# A minibinder against a bacterial DUF7716 domain

The binder covers a largely acidic face of the target, a bacterial DUF7716 domain-containing protein, where carboxylates lie among aromatic and aliphatic side chains. The starting design has 70 residues and three helices.

Target: MNLDKFYRRKISISEVIDCARLFNDDDTDKFAKFPYIYISSDEDESILDLETVCYLDNGPKIMDGKEVFPDFVNENGLDILCSGDVFMDVYDDLDERYPNFTKDQFIDALNYYMDNDDYIEF

Starting binder: MRRIRRYLKEMSLLAYRKFELFSLIDKLRKVLEEMRKKGEGKWDDYDIKLAARLIARIKLTIELIEESEQ

Predicted complex (target, then binder):
């Protein structure tokens, strides 16, 4: 599954969940391949909701001992909200335990994971 | 402040990845301990899938750390 058409444009977390659903195929490299999710640096300790505006792009690299983010991320004042593997891990955990989960349940799980470094239980 | 943003402001991406590696290893240890307590014939599908998922993320995190240290 190729998500390039969603890169580097304003999207909502609701739409990123849709991307994860489409990306959830038999590809064993999904944790490495799902894009990083970025958010404006101006966000301050916010609780995420489905309407939160974010951006997809490649993850950062370290080159010559220095962290290198995509040009788009630097040019637009963005920070990492969530790595692709974390997003997909939260998605897969809900899919495995609560296969009819709603987007509201997903955002609760994502907020919980980001606050507690652990999977939510409903 | 969420942990990744705090680490990037105060330390480094490498430090965050190392923290995440140990967090994932601790989660895997807990899952395997629960599976051992249940006994081999009692492992449920979720336990197996969770362990596999944690192993995959640990491998990815190690690869990212190795790339960072070159």
């Amino acid at each position: 599954m190729n998500l390039d058409k969603f890169y580097r444009r304003k999207i909502s977390i609701s739409e990123v969940i849709d991307c994860a659903r489409l990306f959830n195929d038999d590809d064993t490299d999904k944790f490495a391949k799902f894009p990083y999710i970025y958010i404006s640096s101006d966000e301050d300790e916010s609780i995420l909701d489905l309407e939160t505006v974010c951006y997809l792009d490649n993850g950062p690299k370290i080159m010559d001992g220095k962290e290198v983010f995509p040009d788009f991320v630097n040019e637009n004042g963005l920070d990492i909200l969530c790595s692709g593997d974390v997003f997909m891990d939260v998605y897969d955990d809900l899919d495995e335990r609560y296969p009819n989960f709603t987007k509201d349940q997903f955002i609760d799980a994502l907020n919980y994971y980001m606050d507690n470094d652990d999977y939510i239980e409903f | 402040m969420r942990r990744i943003r705090r680490y990037l402001k105060e330390m480094s991406l490498l430090a965050y990845r190392k923290f995440e590696l140990f967090s994932l290893i601790d989660k895997l240890r807990k899952v395997l301990e629960e599976m051992r307590k249940k006994g081999e014939g009692k492992w449920d599908d979720y336990d197996i899938k969770l362990a596999a998922r944690l192993i995959a993320r640990i491998k990815l995190t190690i690869e990212l750390i190795e790339e960072s240290e070159q």

Every structure and binding effect here is a computational prediction, presumably a reasonable guess but never a measurement. Mutations are always in the binder, and each design is built from and compared with the incumbent, the best design so far.

## The acidic patch and its surroundings

Problem: What follows from S to A at position 12, K to E at 27 and Y to F at 46?

Solution: Predicted affinity is far lower, with no reliable pose. Binder K27 originally hydrogen-bonds to the backbone of target D117, where glutamate may be repelled. Phenylalanine lacks the hydroxyl that binder Y46 offers target D93. Either change could contribute.

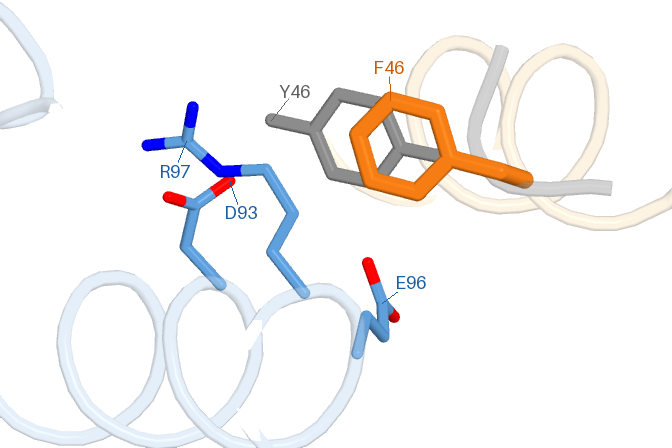
Y to F at 46, overlaid on the incumbent's pose near target D93, E96 and R97, with the old side chain gray, the new orange and target residues blue. Here and below, any dashes link polar atoms that lie close in one sampled model; the discussion ignores those that don't recur across predictions.

Problem: How does the binder fare with R to E at position 2, L to I at 13 and R to V at 53?

Solution: These are predicted to be very harmful. In helix 3, R53 forms salt bridges with target D89, D93 and E96, whereas valine reaches only target F31. Binder E2 loses the bridge to target D115, I13 loses target I62, and the pose shifts.

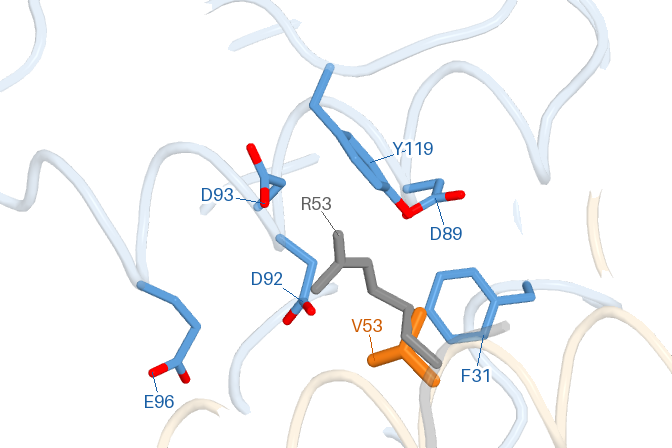
R to V at 53, with target F31, D89, D93 and E96.

Problem: What about R to Y at position 53 with R to H at 57?

Solution: The pair is predicted to destabilize the complex greatly, leaving its arrangement uncertain. Binder R57 normally bridges target D85 and D89 and hydrogen-bonds to target Y113. Two largely neutral rings probably cannot replace the arginines' charge pairing.

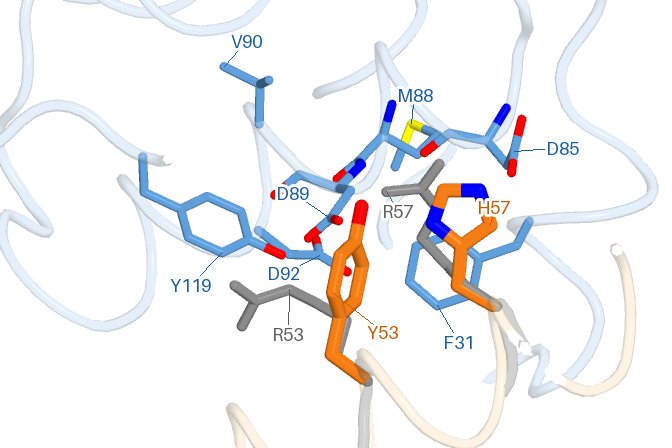
R to Y at 53 and R to H at 57, overlaid on the incumbent's pose near target F31, D85 and D89.

Problem: What comes of R to A at position 2, L to D at 14 and R to L at 53?

Solution: Predicted affinity falls steeply, and no dependable pose emerges. Alanine and leucine cannot make the arginines' salt bridges, while binder D14 adds negative charge near an acidic surface.

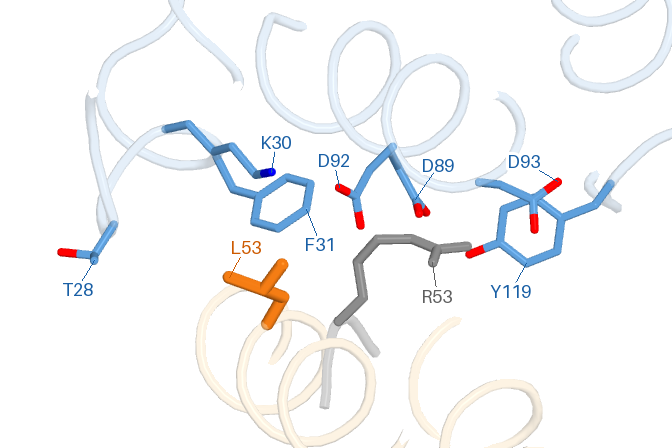
R to L at 53, with target F31, D89, D92 and D93.

Problem: How do R to Y at position 5, S to R at 12 and R to W at 53 perform?

Solution: They are predicted to be very harmful, and the binder cannot be placed with confidence. Tyrosine cannot reproduce the salt bridge from binder R5 to target D79, and tryptophan brings bulk without charge. The added arginine apparently fails to compensate.

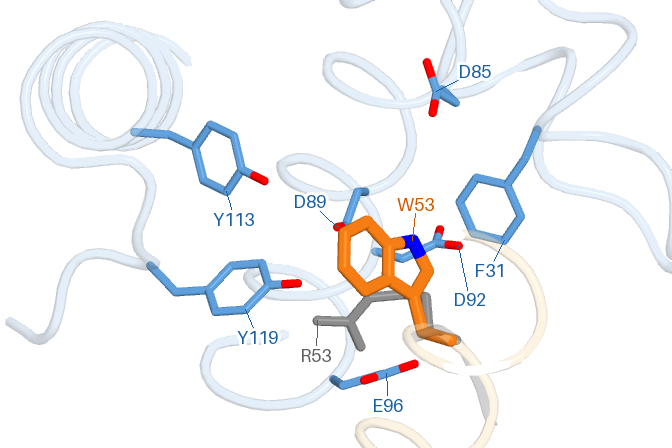
R to W at 53, overlaid on the incumbent's pose near target F31, D89, D92 and E96.

Problem: What is the effect of R to A at position 17, Y to K at 46 and E to I at 67?

Solution: Predicted affinity is much lower. Binder A17 loses the hydrogen bond to the backbone of target P60. Binder K46 touches only target E96, where tyrosine also covers D93 and R97. New packing of binder I67 against target I62 seems insufficient.

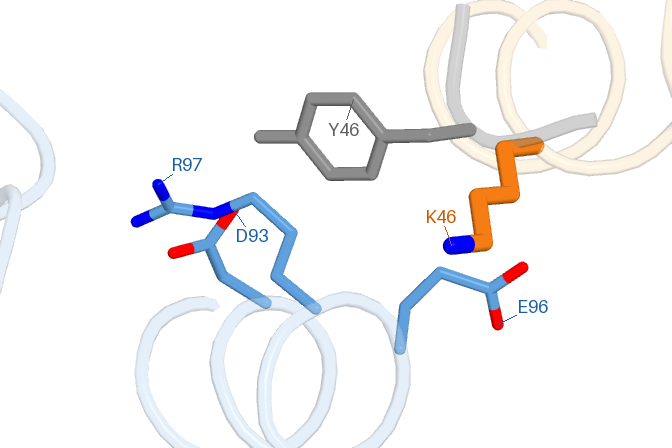
Y to K at 46, with target D93, E96 and R97.

Problem: What happens with L to V at position 13 and R to K at 53?

Solution: This design is predicted to be harmful, though less so than the earlier ones. Lysine bridges target D89 and D92 but loses D93 and E96, suggesting that charge only partly replaces arginine's broad guanidinium group. Binder V13 also trades target I62 for F69.

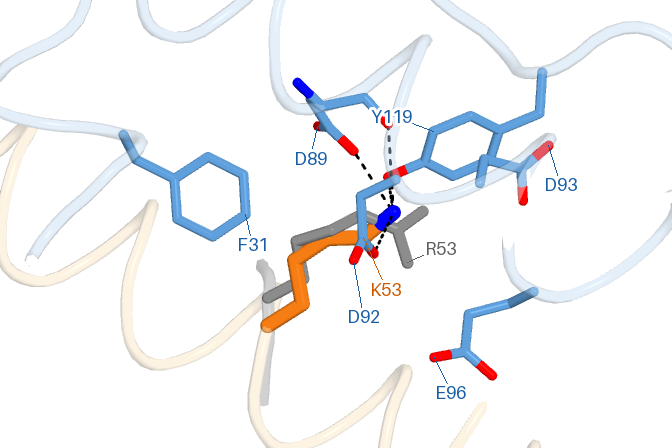
R to K at 53, with target D89, D92, D93 and E96.

Problem: How about R to Y at position 5, R to Y at 17 and R to M at 53?

Solution: Together they are predicted to destabilize the complex severely, with no trustworthy pose. Methionine is long and flexible but uncharged, and losing three positive charges probably weakens attraction to this face.

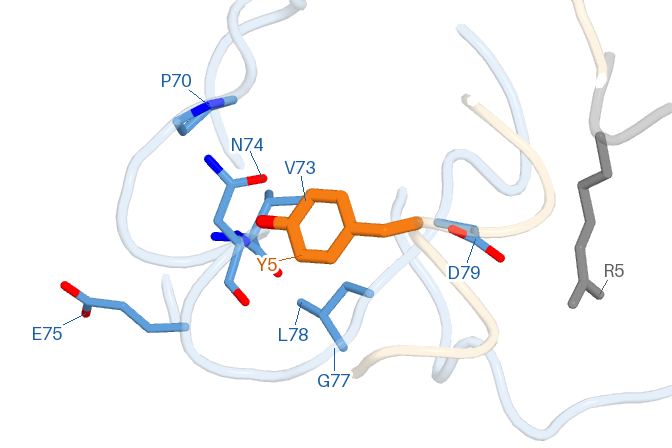
R to Y at 5, overlaid on the incumbent's pose near target L78 and D79.

## The start of helix 1

Problem: What results from R to L at position 3, I to H at 4 and K to L at 49?

Solution: Predicted affinity is higher, and this becomes the incumbent. Binder L3 gives up a salt bridge to target D117, and position 4 leaves target I80. Both now form backbone hydrogen bonds with target M114, while H4 packs against target Y113 and hydrogen-bonds to D117, plausibly anchoring the helix. Binder L49 keeps its contact with target E96. Elsewhere, binder R17 gains bonds to target Y36 and D85.

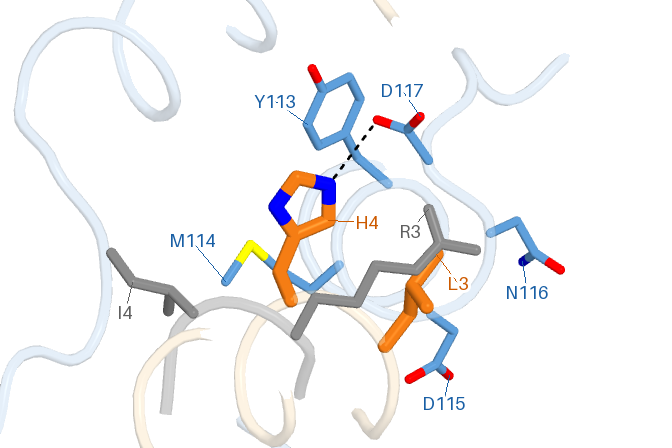
I to H at 4 and R to L at 3, with the old binder overlaid on the new pose beside target Y113 through D117.

## Helix 2 and its neighbors

Problem: What do S to A at position 23 and E to S at 67 do?

Solution: They are predicted to be very harmful. Alanine lacks the hydroxyl linking binder S23 to target D117, and binder K27 loses its packing against target Y119. Position 67 only grazes target I62 either way, so the lost hydroxyl is the likelier cause.

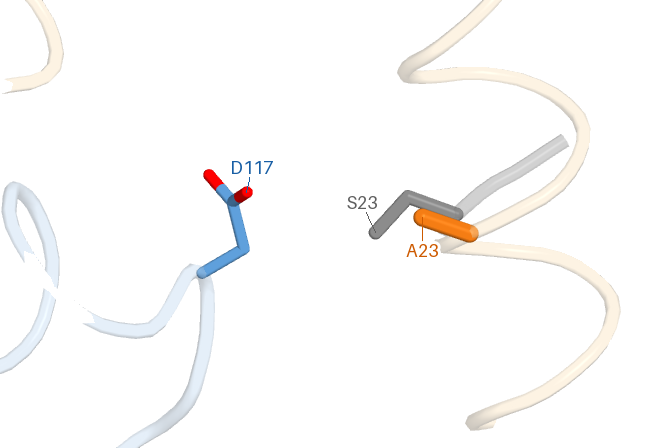
S to A at 23, with target D117.

Problem: How does the complex respond to Y to K at position 16 and R to N at 17?

Solution: Predicted affinity drops sharply. Neither new residue holds a steady contact, so binder R17's bonds to target Y36 and D85 go unreplaced. Binder H4 also loses its hydrogen bonds to target M114 and D117.

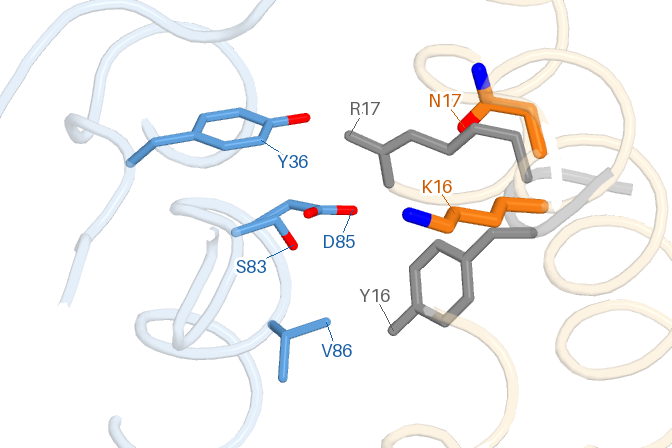
R to N at 17 and Y to K at 16, with target Y36, D85 and V86.

Problem: What follows from E to Q at position 20 and L to N at 50?

Solution: The pair is predicted to destabilize the complex strongly. Glutamine removes a like charge beside target D85, which should be favorable. Suspicion therefore falls on polar N50, which loses leucine's packing against target Y119.

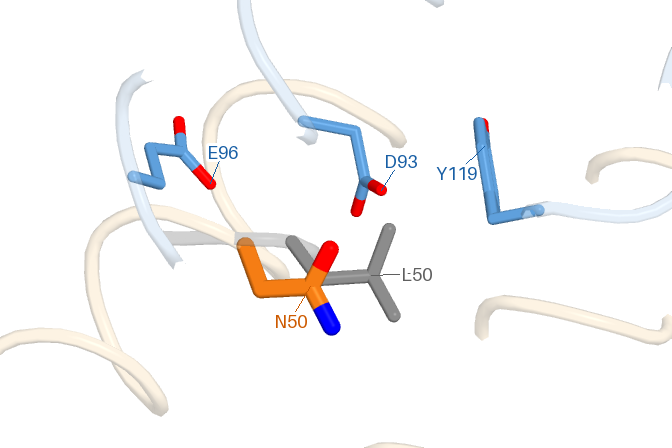
L to N at 50, with target D93, E96 and Y119.

Problem: What about K to V at position 27, L to K at 50 and L to R at 60?

Solution: Predicted affinity is far lower. Binder V27 still packs against target D117 but loses lysine's salt bridge and hydrogen bond. Binder R60 abandons leucine's contacts with target F31, A32 and D85. The pose shifts, despite a new bridge from binder K50 to target D93.

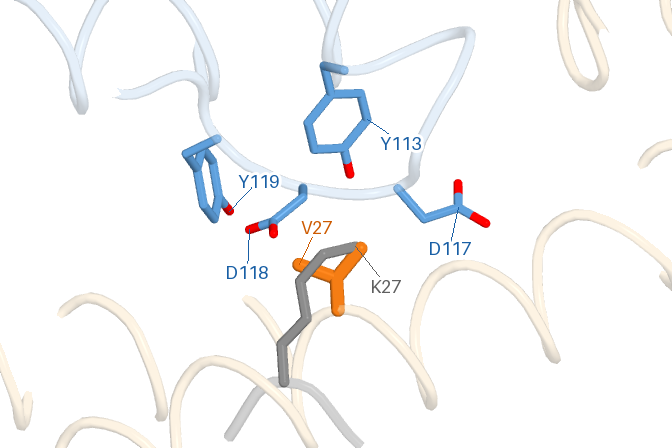
K to V at 27, with target Y113, D117 and Y119.

Problem: How do K to R at position 9, E to I at 20 and L to M at 49 fare?

Solution: They are predicted to be harmless, with no clear gain, so the incumbent stays. Position 9 switches its salt bridge from target D44 to E45, and M49 still touches target E96. Binder I20 removes the like charge near target D85, but binder R17 loses its bridge there, perhaps offsetting any benefit.

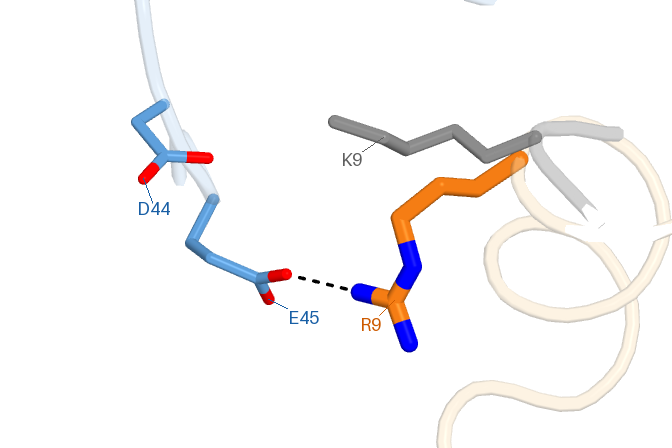
K to R at 9, with target D44 and E45.

Problem: What comes of R to W at position 17 with L to R at 64?

Solution: The pair is predicted to be helpful and is carried forward. Binder R64, replacing a leucine without steady contacts, takes over R17's partners, packing against target Y36 and bridging D85. Tryptophan packs against target I62. The gain may come from adding hydrophobic contact while preserving the charge pair.

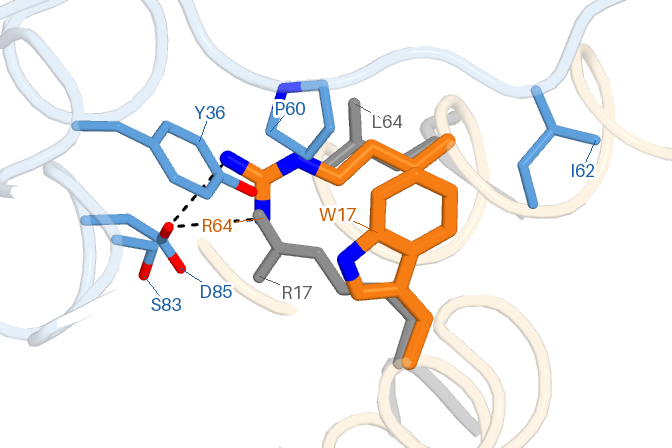
R to W at 17 and L to R at 64, with target Y36, I62 and D85.

## The N-terminal edge

Problem: What is the effect of R to N at position 2, Y to V at 7 and A to N at 52?

Solution: Predicted affinity is about the same, and the incumbent remains. Binder N2 packs against target M114 and D115 in place of arginine's I47 contact and D115 salt bridge, suggesting that bridge is dispensable. Positions 7 and 52 make no lasting target contact before or after.

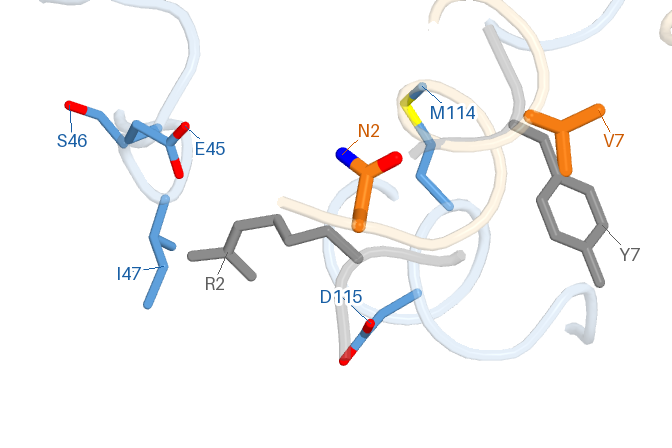
R to N at 2 and Y to V at 7, with target I47, M114 and D115.

## What this surface asks of a binder

The best design carries L3, H4, W17, L49 and R64. It has a confidently modelled interface and higher predicted affinity than the start.

Final binder: MRLHRRYLKEMSLLAYWKFELFSLIDKLRKVLEEMRKKGEGKWDDYDILLAARLIARIKLTIERIEESEQ

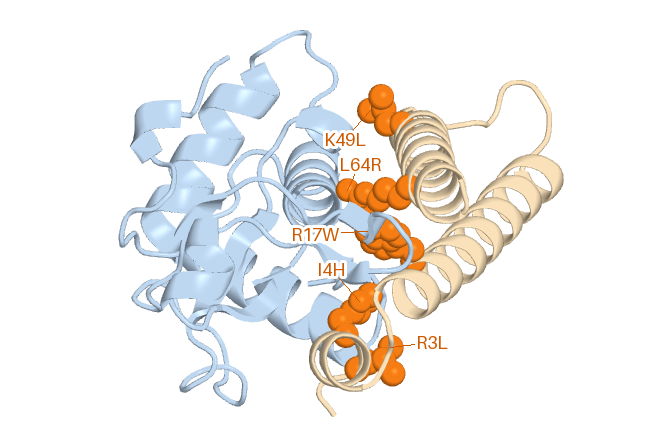
The final complex, target pale blue and binder pale orange, with side chains that differ from the start as orange spheres.

Because the mutations come in groups, each position's role is an inference. The predictions favor arginines at binder 53, 57 and 64, facing target D85, D89, D93 and E96. They favor hydrogen-bonding side chains at binder H4, S23 and K27 around target D117, and binder Y46 against target D93. Hydrophobic binder residues complete the fit: L13 and W17 on target I62, L50 on target Y119, and L60 on target F31 and A32.

Binder positions 2, 7, 9, 20, 49 and 52 appear to tolerate some change. The predictions argue against replacing R53, even with lysine, against polar or charged residues at 50 and 60, and against removing R17 without supplying another partner for target D85.